The target is a DNA-binding transcriptional regulator of the FadR family, from Actinomycetes.

Target sequence: MNSVEKDVFSVDLGRVRDDSVSKLVDGVVHQLEMTIAVGLLAGGERLPTEAELAAKLQVSTVTLRQALTVLRDRGLIETRRGRGGGSYVRDFGTADRERADAQLRTTSAEKLRDLGDLVGALTGAATRLAALRALPEDVDRLEDLARNFAEATRADVRRRADSRFHIELGAAAQSSHLTTLIVQAQAQVAPLLWDTDALDPHDAIREHSLIVEAIRNRDPDAAHRHALEHCARETRVLVDRHLALAAT

Starting binder sequence: MSRKELIERLIKAAKEIIKTSKDNDDKFKGIQELKREYYKIHPDDDDIVDILETIFTFLFILLFFNDDDDDDFFDFVLDFIVSILLFNDD

Modelled complex:
């Protein structure tokens, strides 16, 4: 089998597109969706004009307009008129809370538990490895990210801080595959946890602190336990919230 | 050096790491080391730290969802997102 070793994350999940324009558009849409879902782009960011983007990216304005149309149809960007007009990354607001609540209402308790099991497995493994492998700088950064989460006063800022903390666990674990999977899991779970305004962050703040302390103390068993308890509690919150929304 | 010039140098260094690294593990390690170097240089500028954090996390996202034999795709998507970030800072 030495002649056929494949990267698990190189699997082609779809057919080859019939032109390179569609691949680029799909790539931009996917990456922007993931970036927004984990909270890394702030709402209200203004895009350069179509002409400026087309010139920088060396693509036709027709190609770029197609990409921007898809992003707009997905609700990822919006157009504003007048002075300061142009395309903007959509602001966080009531529509985002409603979207999170609607998604949470329609996602079954079984699916939420399955997602929670995945998040727990990934976070637990990454946190355990981080306790063994993290450099002092990685632990200091995890502590800073946990503090940023604790200080967040807006849902979008809190989602971003939560996502940065969890993704950094994968980076501190020095595992490229775990980091990739954590990004995917975070894109699904972080909006459900934080955009709804339903979850008091107090427990998560304490749990993040316990995780960082265990990593700093190089205690992989404590780190693993704290990560599993953290993820299990958040899964229970999601399921309870789903049941409450479905009963109304 | 302006924030724009600093970010452009970071992006150039990241693209070089992607182009010259043999596999995704080495790409990941190179990006991690670049991140640590930048944090040492600019620890107290909150605005630059926020932008750097966004870029580095986005690099991890892009690295793991990019087909490993398509550098043009990687460069295009990265430049698109960075163009948004730099436009709002200038």
């Amino acid at each position: 089998m030495n002649s056929v070793e494949k990267d698990v994350f190189s699997v082609d999940l779809g057919r080859v597109r019939d032109d390179s324009v569609s691949k680029l558009v799909d790539g931009v849409v996917h990456q922007l969706e993931m970036t927004i879902a984990v909270g890394l782009l702030a709402g209200g960011e203004r895009l350069p004009t179509e002409a400026e983007l087309a010139a920088k990216l060396q693509v036709s304005t027709v190609t770029l307009r197609q990409a921007l149309t898809v992003l707009r149809d997905r609700g990822l960007i919006e157009t504003r008129r007048g002075r300061g007009g142009g395309s903007y990354v959509r602001d966080f607001g009531t529509a985002d809370r409603e979207r999170a609540d609607a998604q949470l209402r329609t996602t079954s308790a079984e699916k939420l538990r399955d997602l929670g099991d995945l998040v727990g497995a990934l976070t637990g493994a990454a946190t355990r490895l981080a306790a063994l492998r993290a450099l002092p700088e990685d632990v200091d950064r995890l502590e800073d990210l946990a503090r940023n989460f604790a200080e967040a006063t807006r849902a979008d800022v809190r989602r971003r801080a939560d996502s940065r903390f969890h993704i950094e666990l994968g980076a501190a674990a020095q595992s490229s595959h775990l980091t990739t999977l954590i990004v995917q899991a975070q894109a699904q779970v972080a909006p459900l946890l934080w955009d709804t305004d339903a979850l008091d962050p107090h427990d998560a703040i304490r749990e993040h602190s316990l995780i960082v302390e265990a990593i700093r103390n190089r205690d992989p068993d404590a780190a693993h336990r704290h990560a599993l308890e953290h993820c299990a509690r958040e899964t229970r919150v999601l399921v309870d919230r789903h049941l409450a929304l479905a009963a109304t | 050096m302006s924030r724009k010039e600093l970010i452009e140098r970071l992006i150039k260094a990241a693209k070089e790491i992607i182009k010259t690294s043999k596999d995704n593990d080495d790409k990941f390690k190179g990006i991690q080391e670049l991140k640590r170097e930048y944090y040492k240089i600019h620890p107290d500028d909150d605005d630059i730290v926020d932008i750097l954090e966004t870029i580095f996390t986005f690099l991890f996202i892009l690295l793991f969802f990019n087909d490993d034999d398509d550098d043009d795709f990687f460069d295009f998507v990265l430049d698109f997102i960075v163009s948004i970030l730099l436009f709002n800072d200038d």

All structures and binding outcomes described here were predicted by computation rather than measured.

## Variant 1: F60Y

F60, in the binder's third helix, only grazed the target's A171. With tyrosine there, predicted affinity rose. Y60 settled against the target's A171 and T179, and the binder's D68 gained a salt bridge to the target's K23. The slightly longer ring probably reached a surface that phenylalanine had left underused. F60Y was carried forward.

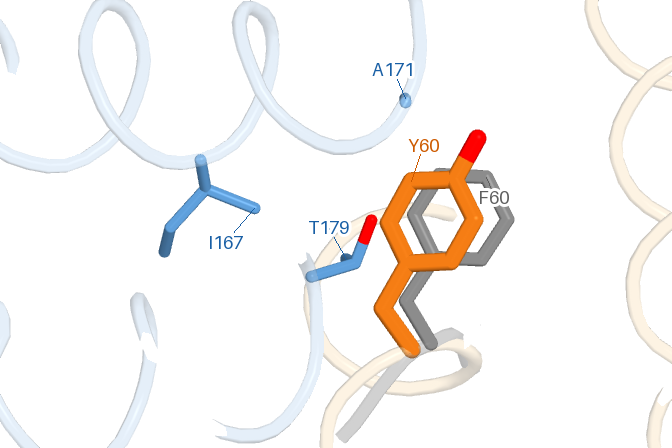
F60Y beside target residues I167, A171 and T179, with the old side chain gray, the new one orange and the target's residues blue. Dashes in these pictures mark polar contacts in a single prediction; the text counts only contacts that most of the models share.

## Variant 2: F64L/F87L

F64, in helix 3, rested against the target's T180 and Q184, while F87, in helix 4, covered its R46, L47 and P48. The variant ranked lower than the best design so far. L64 kept both partners, but L87 reached only P48. A broad ring may span that stretch better than leucine, although either substitution could have contributed.

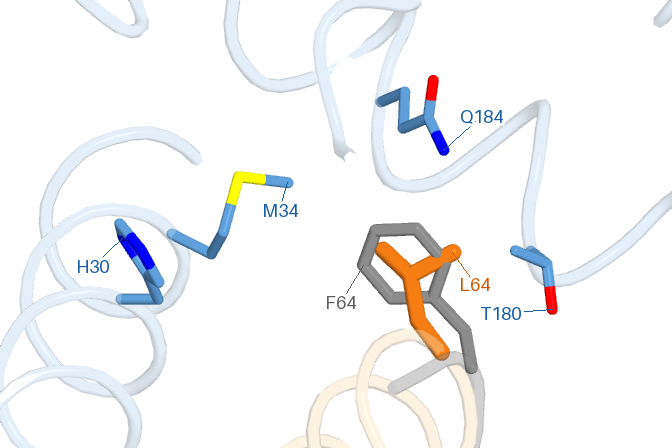
F64L with target residues H30, M34, T180 and Q184.

## Variant 3: F28Y/F76V

F28, in helix 2, lay across the target's Q174, S175, S176 and T179. F76, in helix 4, met a hydrophobic patch formed by the target's L24, V28, L57 and V59. Predicted affinity fell. Y28 stayed in place and hydrogen-bonded to T179, whereas V76 retained only L24. Leaving most of the patch uncovered was the likelier cost, though neither substitution was tested alone.

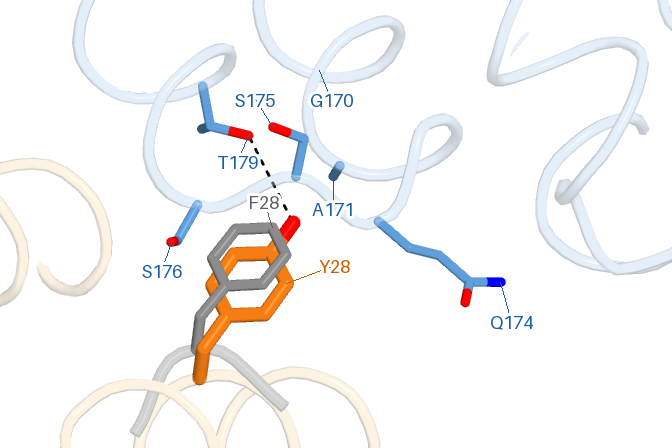
F28Y with target residues Q174, S175, S176 and T179.

## Variant 4: Y39F/I84F

Y39, in helix 2, leaned on the target's R141, and I84, in helix 4, on its L47. The ranking hardly moved, and the pair was not kept. F39 still met R141, and F84 added the target's L32 and V89, but the binder's N88 lost its hydrogen bond to the backbone of the target's R46. Gains and losses may have cancelled.

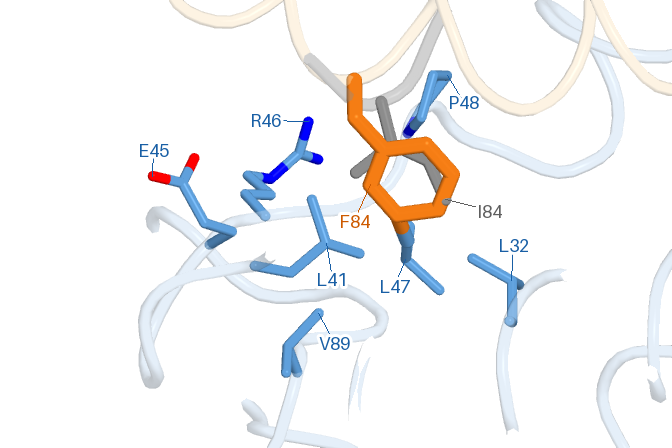
I84F with target residues L32, L47 and V89.

## Variant 5: I61L/L85Y

I61, in helix 3, contacted the target's Q31 and V183, while L85, in helix 4, only brushed its L41 and E45. Predicted affinity was essentially unchanged, so neither substitution was adopted. L61 exchanged Q31 for the target's M34, and Y85 remained marginal. Swapping similar hydrophobic side chains and enlarging a peripheral one apparently offered little.

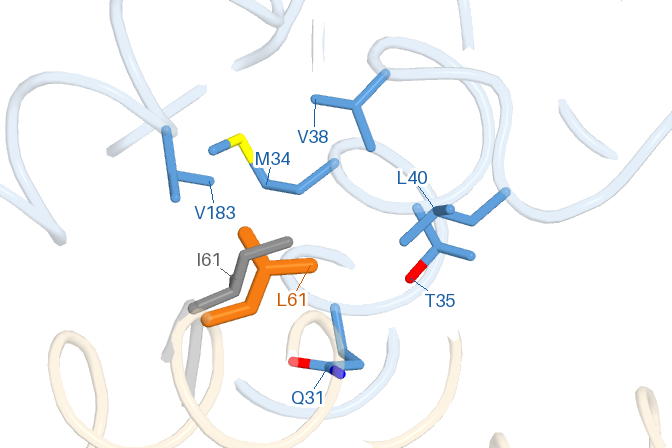
I61L with target residues Q31, M34 and V183.

## Variant 6: K35D/N88F

K35, in helix 2, formed a salt bridge with the target's E168 while lying against the positively charged R141. N88, in the binder's terminal loop, touched the target's E45 and R46 and hydrogen-bonded to the R46 backbone. The combination was computed to be unfavorable. D35 paired with R141 but brought negative charge near E168, and F88 kept its neighbors without the hydrogen bond. Either change could explain the decline.

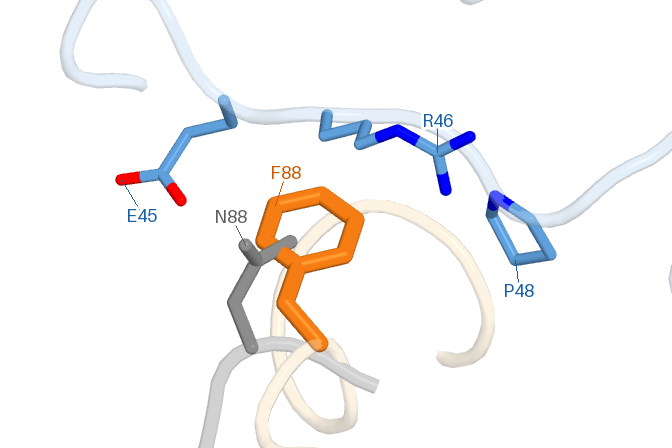
N88F with target residues E45, R46 and P48.

## Variant 7: K35E

Here the binder's K35, between the target's E168 and R141, was replaced on its own. Predicted affinity fell sharply. Like aspartate, E35 formed a salt bridge with R141 and sat close to the negative E168. A residue between opposite charges can pair with either, but this result suggested that pairing with E168 mattered more.

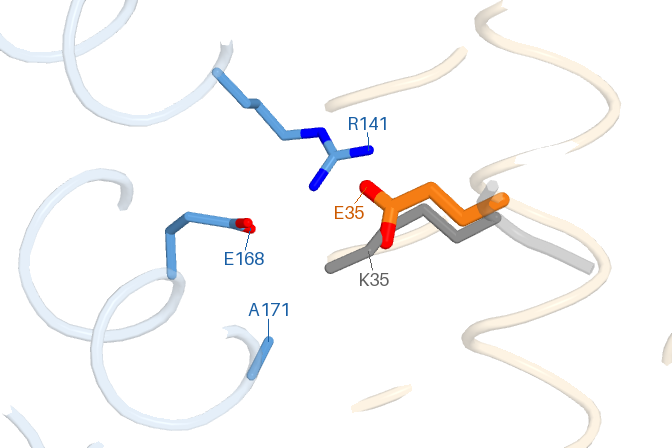
K35E with target residues R141, E168 and A171.

## Variant 8: E53Y/V77L

E53, in helix 3, made a salt bridge with the target's R164, and V77, in helix 4, touched its G27 and Q31. This variant ranked higher and became the best design so far. Y53 lay against the target's R141, L145 and R164, while L77 met its G27 and V28. Aromatic rings pack well against arginine and leucine, which may have outweighed the lost charge pair. The credit could not be divided, and both substitutions were carried forward.

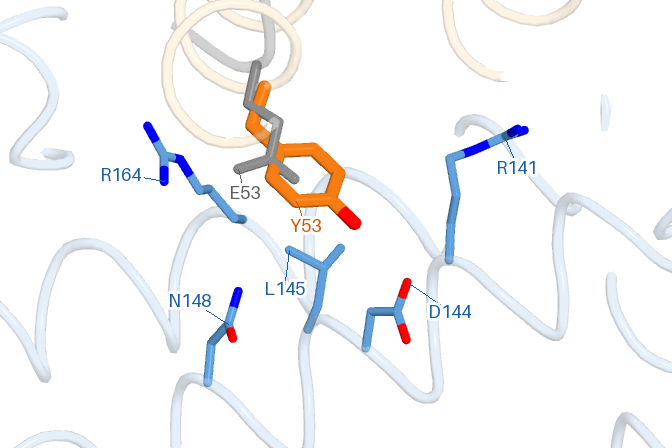
E53Y with target residues R141, L145 and R164.

## Variant 9: Q32N/T54A

Q32, in helix 2, hydrogen-bonded to the backbone of the target's A171, and T54, in helix 3, to its R164. Together the substitutions lowered predicted affinity. Both bonds disappeared, leaving N32 and A54 with only glancing contacts. Asparagine was probably too short to reach, and alanine has no hydroxyl to offer.

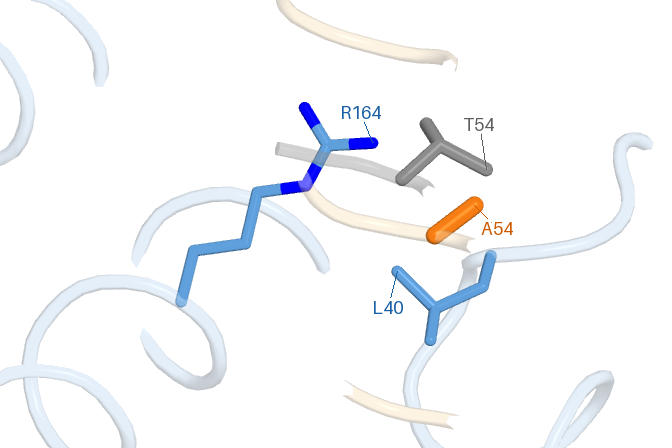
T54A with target residues L40 and R164.

## Variant 10: F28L/K35Q

Both positions lie in helix 2, where F28 covered the target's Q174 to S176 and T179, and K35 paired with its E168. The result ranked below the best design so far. L28 touched only the target's S176 and H177, Q35 lost the salt bridge, and the binder's D25 and Q32 switched hydrogen-bond partners. The helix may have shifted, so the loss could not be assigned to one site.

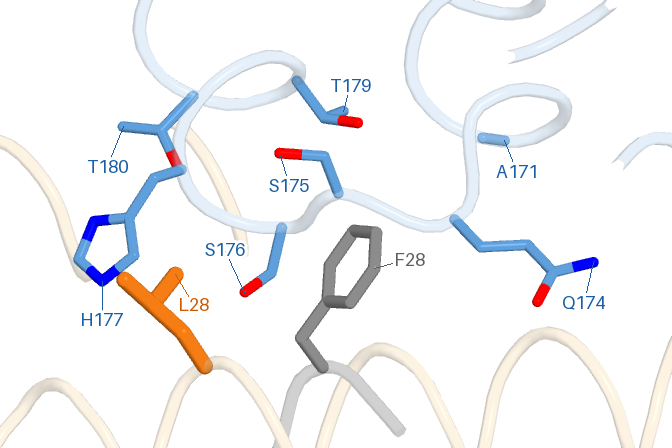
F28L with target residues Q174, S175, S176, H177 and T179.

## Variant 11: L77M/L85W

In helix 4, L77 sat against the target's G27 and V28, and L85 skimmed its L41. The pair was computed to be roughly neutral and was not retained. M77 met V28 and the target's Q31, while even the large W85 made only faint contacts. As with tyrosine, extra bulk at position 85 seemed to find little to grip.

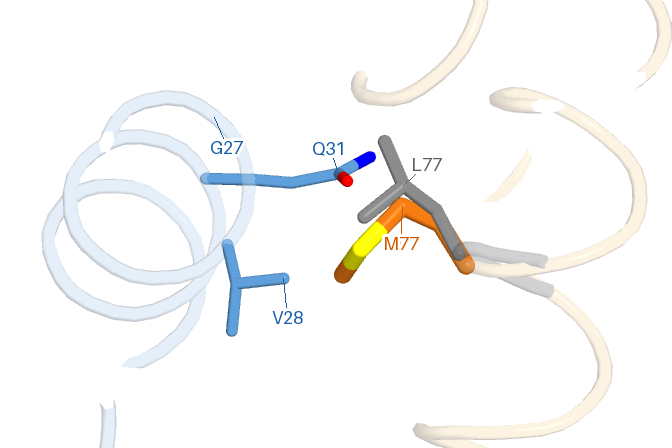
L77M with target residues G27, V28 and Q31.

## Variant 12: F76R

The binder's F76 covered the target's L24, V28, L57 and V59. Arginine was computed to be unfavorable. R76 hydrogen-bonded to the L57 backbone and lay along L57 and Q58, abandoning the rest of the patch. The new bond apparently could not repay the lost hydrophobic packing.

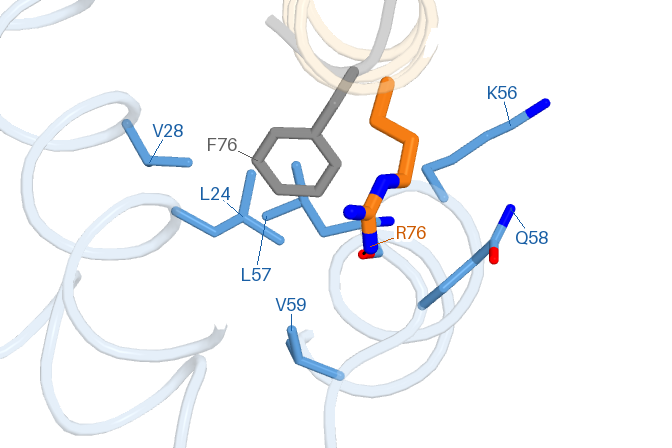
F76R with target residues L24, V28, L57, Q58 and V59.

## Variant 13: L63Y/F76Y

L63, in helix 3, made only slight contact with the target's T180, and F76 occupied the same hydrophobic patch. Predicted affinity dropped steeply. Y63 found no lasting partner on the target, and Y76 kept L57 and V59 but lost L24 and V28. A hydroxyl may fit poorly among these nonpolar side chains, though Y63 could also have contributed.

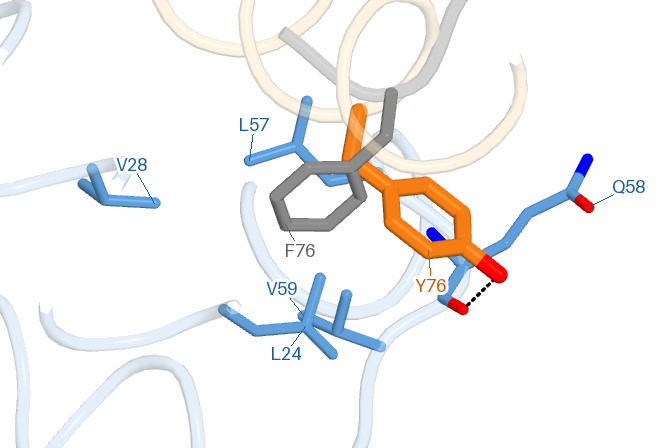
F76Y with target residues L24, V28, L57 and V59.

## Variant 14: K19R/F58A

K19, in helix 1, had no persistent contact with the target, while F58, in helix 3, pressed against its T35 and L40. Predicted affinity rose, and both substitutions joined the best design so far. R19 remained out of contact, but the backbone of A58 hydrogen-bonded to the target's Q31. The binder's F64, F65 and I81 also gained contacts with the target's H30, G27 and T35, respectively, while some other contacts were lost. Removing the ring may have let helices 3 and 4 settle more comfortably, although F58A was never tested alone.

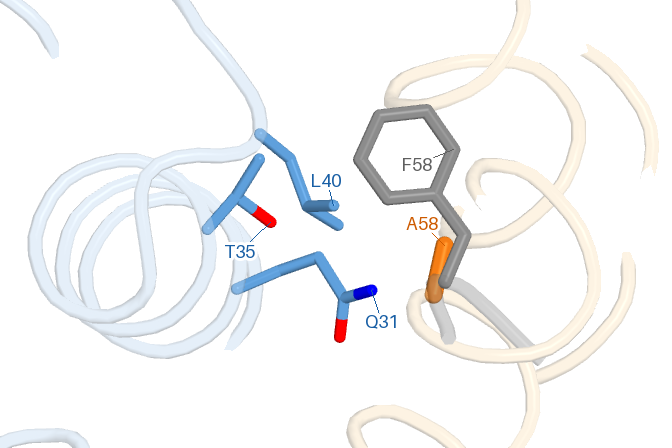
F58A with target residues Q31, T35 and L40.

## Variant 15: Y53E/T54Q

In helix 3, Y53 rested on the target's R141, L145 and R164, and T54 hydrogen-bonded to R164. The variant ranked lower. E53 formed salt bridges with both arginines but gave up L145, and Q54 lost the hydrogen bond. This fitted the earlier hints that tyrosine and threonine suit these positions, without separating their effects.

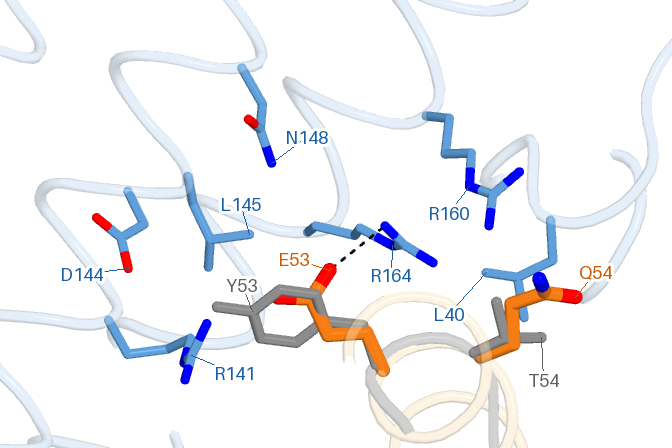
Y53E/T54Q with target residues L40, R141, L145 and R164.

## Variant 16: T57V

T57, in helix 3, lay against the target's L40. Replacing it with the similarly shaped valine lowered predicted affinity. V57 kept L40 and added the target's I167, while the binder's F64 lost touch with the target's H30. These contacts did not clearly explain the decline.

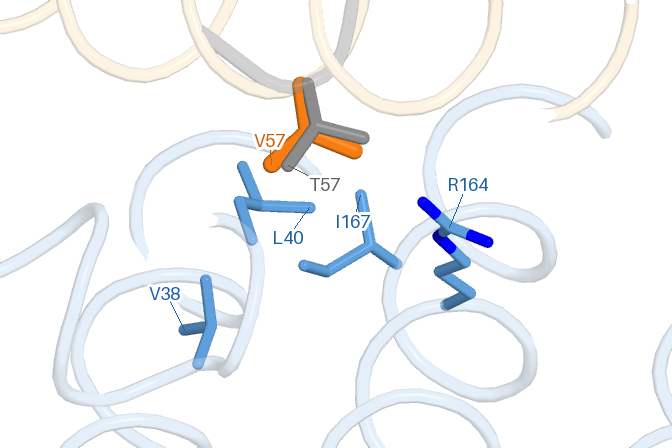
T57V with target residues V38, L40, R164 and I167.

## Variant 17: F73D/F76M

In helix 4, F73 contacted the target's K23 and L24, next to F76 on the hydrophobic patch. The pair was computed to be strongly unfavorable. D73 scarcely reached L24 and made no salt bridge with K23, while M76 held only L24 and L57. Losing neighboring rings together probably stripped away much of the nonpolar packing here.

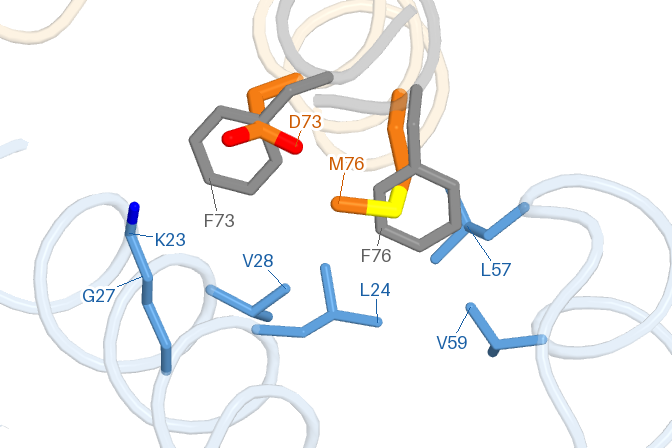
F73D/F76M with target residues K23, L24, V28, L57 and V59.

## What the predictions favor

The best design overall was variant 14, carrying K19R/E53Y/F58A/F60Y/V77L. It ranked far higher than the starting binder, and its interface was predicted with confidence.

Final binder sequence: MSRKELIERLIKAAKEIIRTSKDNDDKFKGIQELKREYYKIHPDDDDIVDILYTIFTALYILLFFNDDDDDDFFDFLLDFIVSILLFNDD

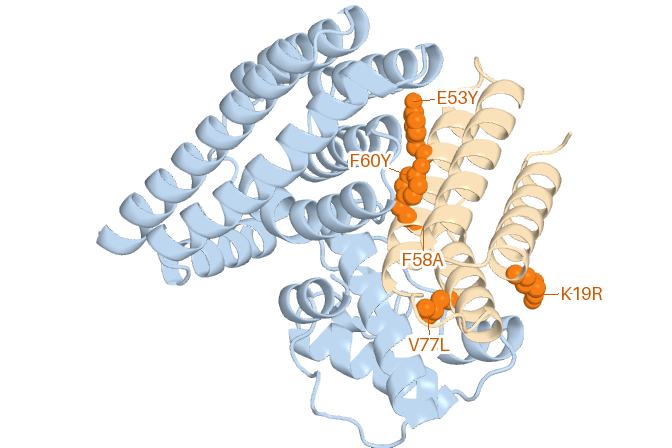
The whole final complex, with the target pale blue, the binder pale orange and side chains that differ from the start as orange spheres.

Along helix 4, the predictions favored hydrophobic side chains, above all F76 on the target's L24, V28, L57 and V59. Every variant that replaced it ranked lower, though only arginine was tested alone. The best design also kept F73 and F87, with leucine or methionine tolerated at position 77.

In helix 3, the predictions favored Y60 against the target's A171 and T179, and threonine over valine at position 57. Paired substitutions also pointed to Y53 against the target's R141, L145 and R164, a hydrogen-bonding T54, and a small residue at position 58. In helix 2, they favored a positive K35 facing the target's E168 and, less certainly, F28 over its Q174 to S176 and Q32 reaching its A171 backbone.

The changes to avoid, by these predictions, were negative charge at position 35, smaller or more polar side chains on the hydrophobic patch, and loss of the hydrogen bonds from positions 32 and 54. Variants with added bulk at position 84 or 85 brought no predicted gain.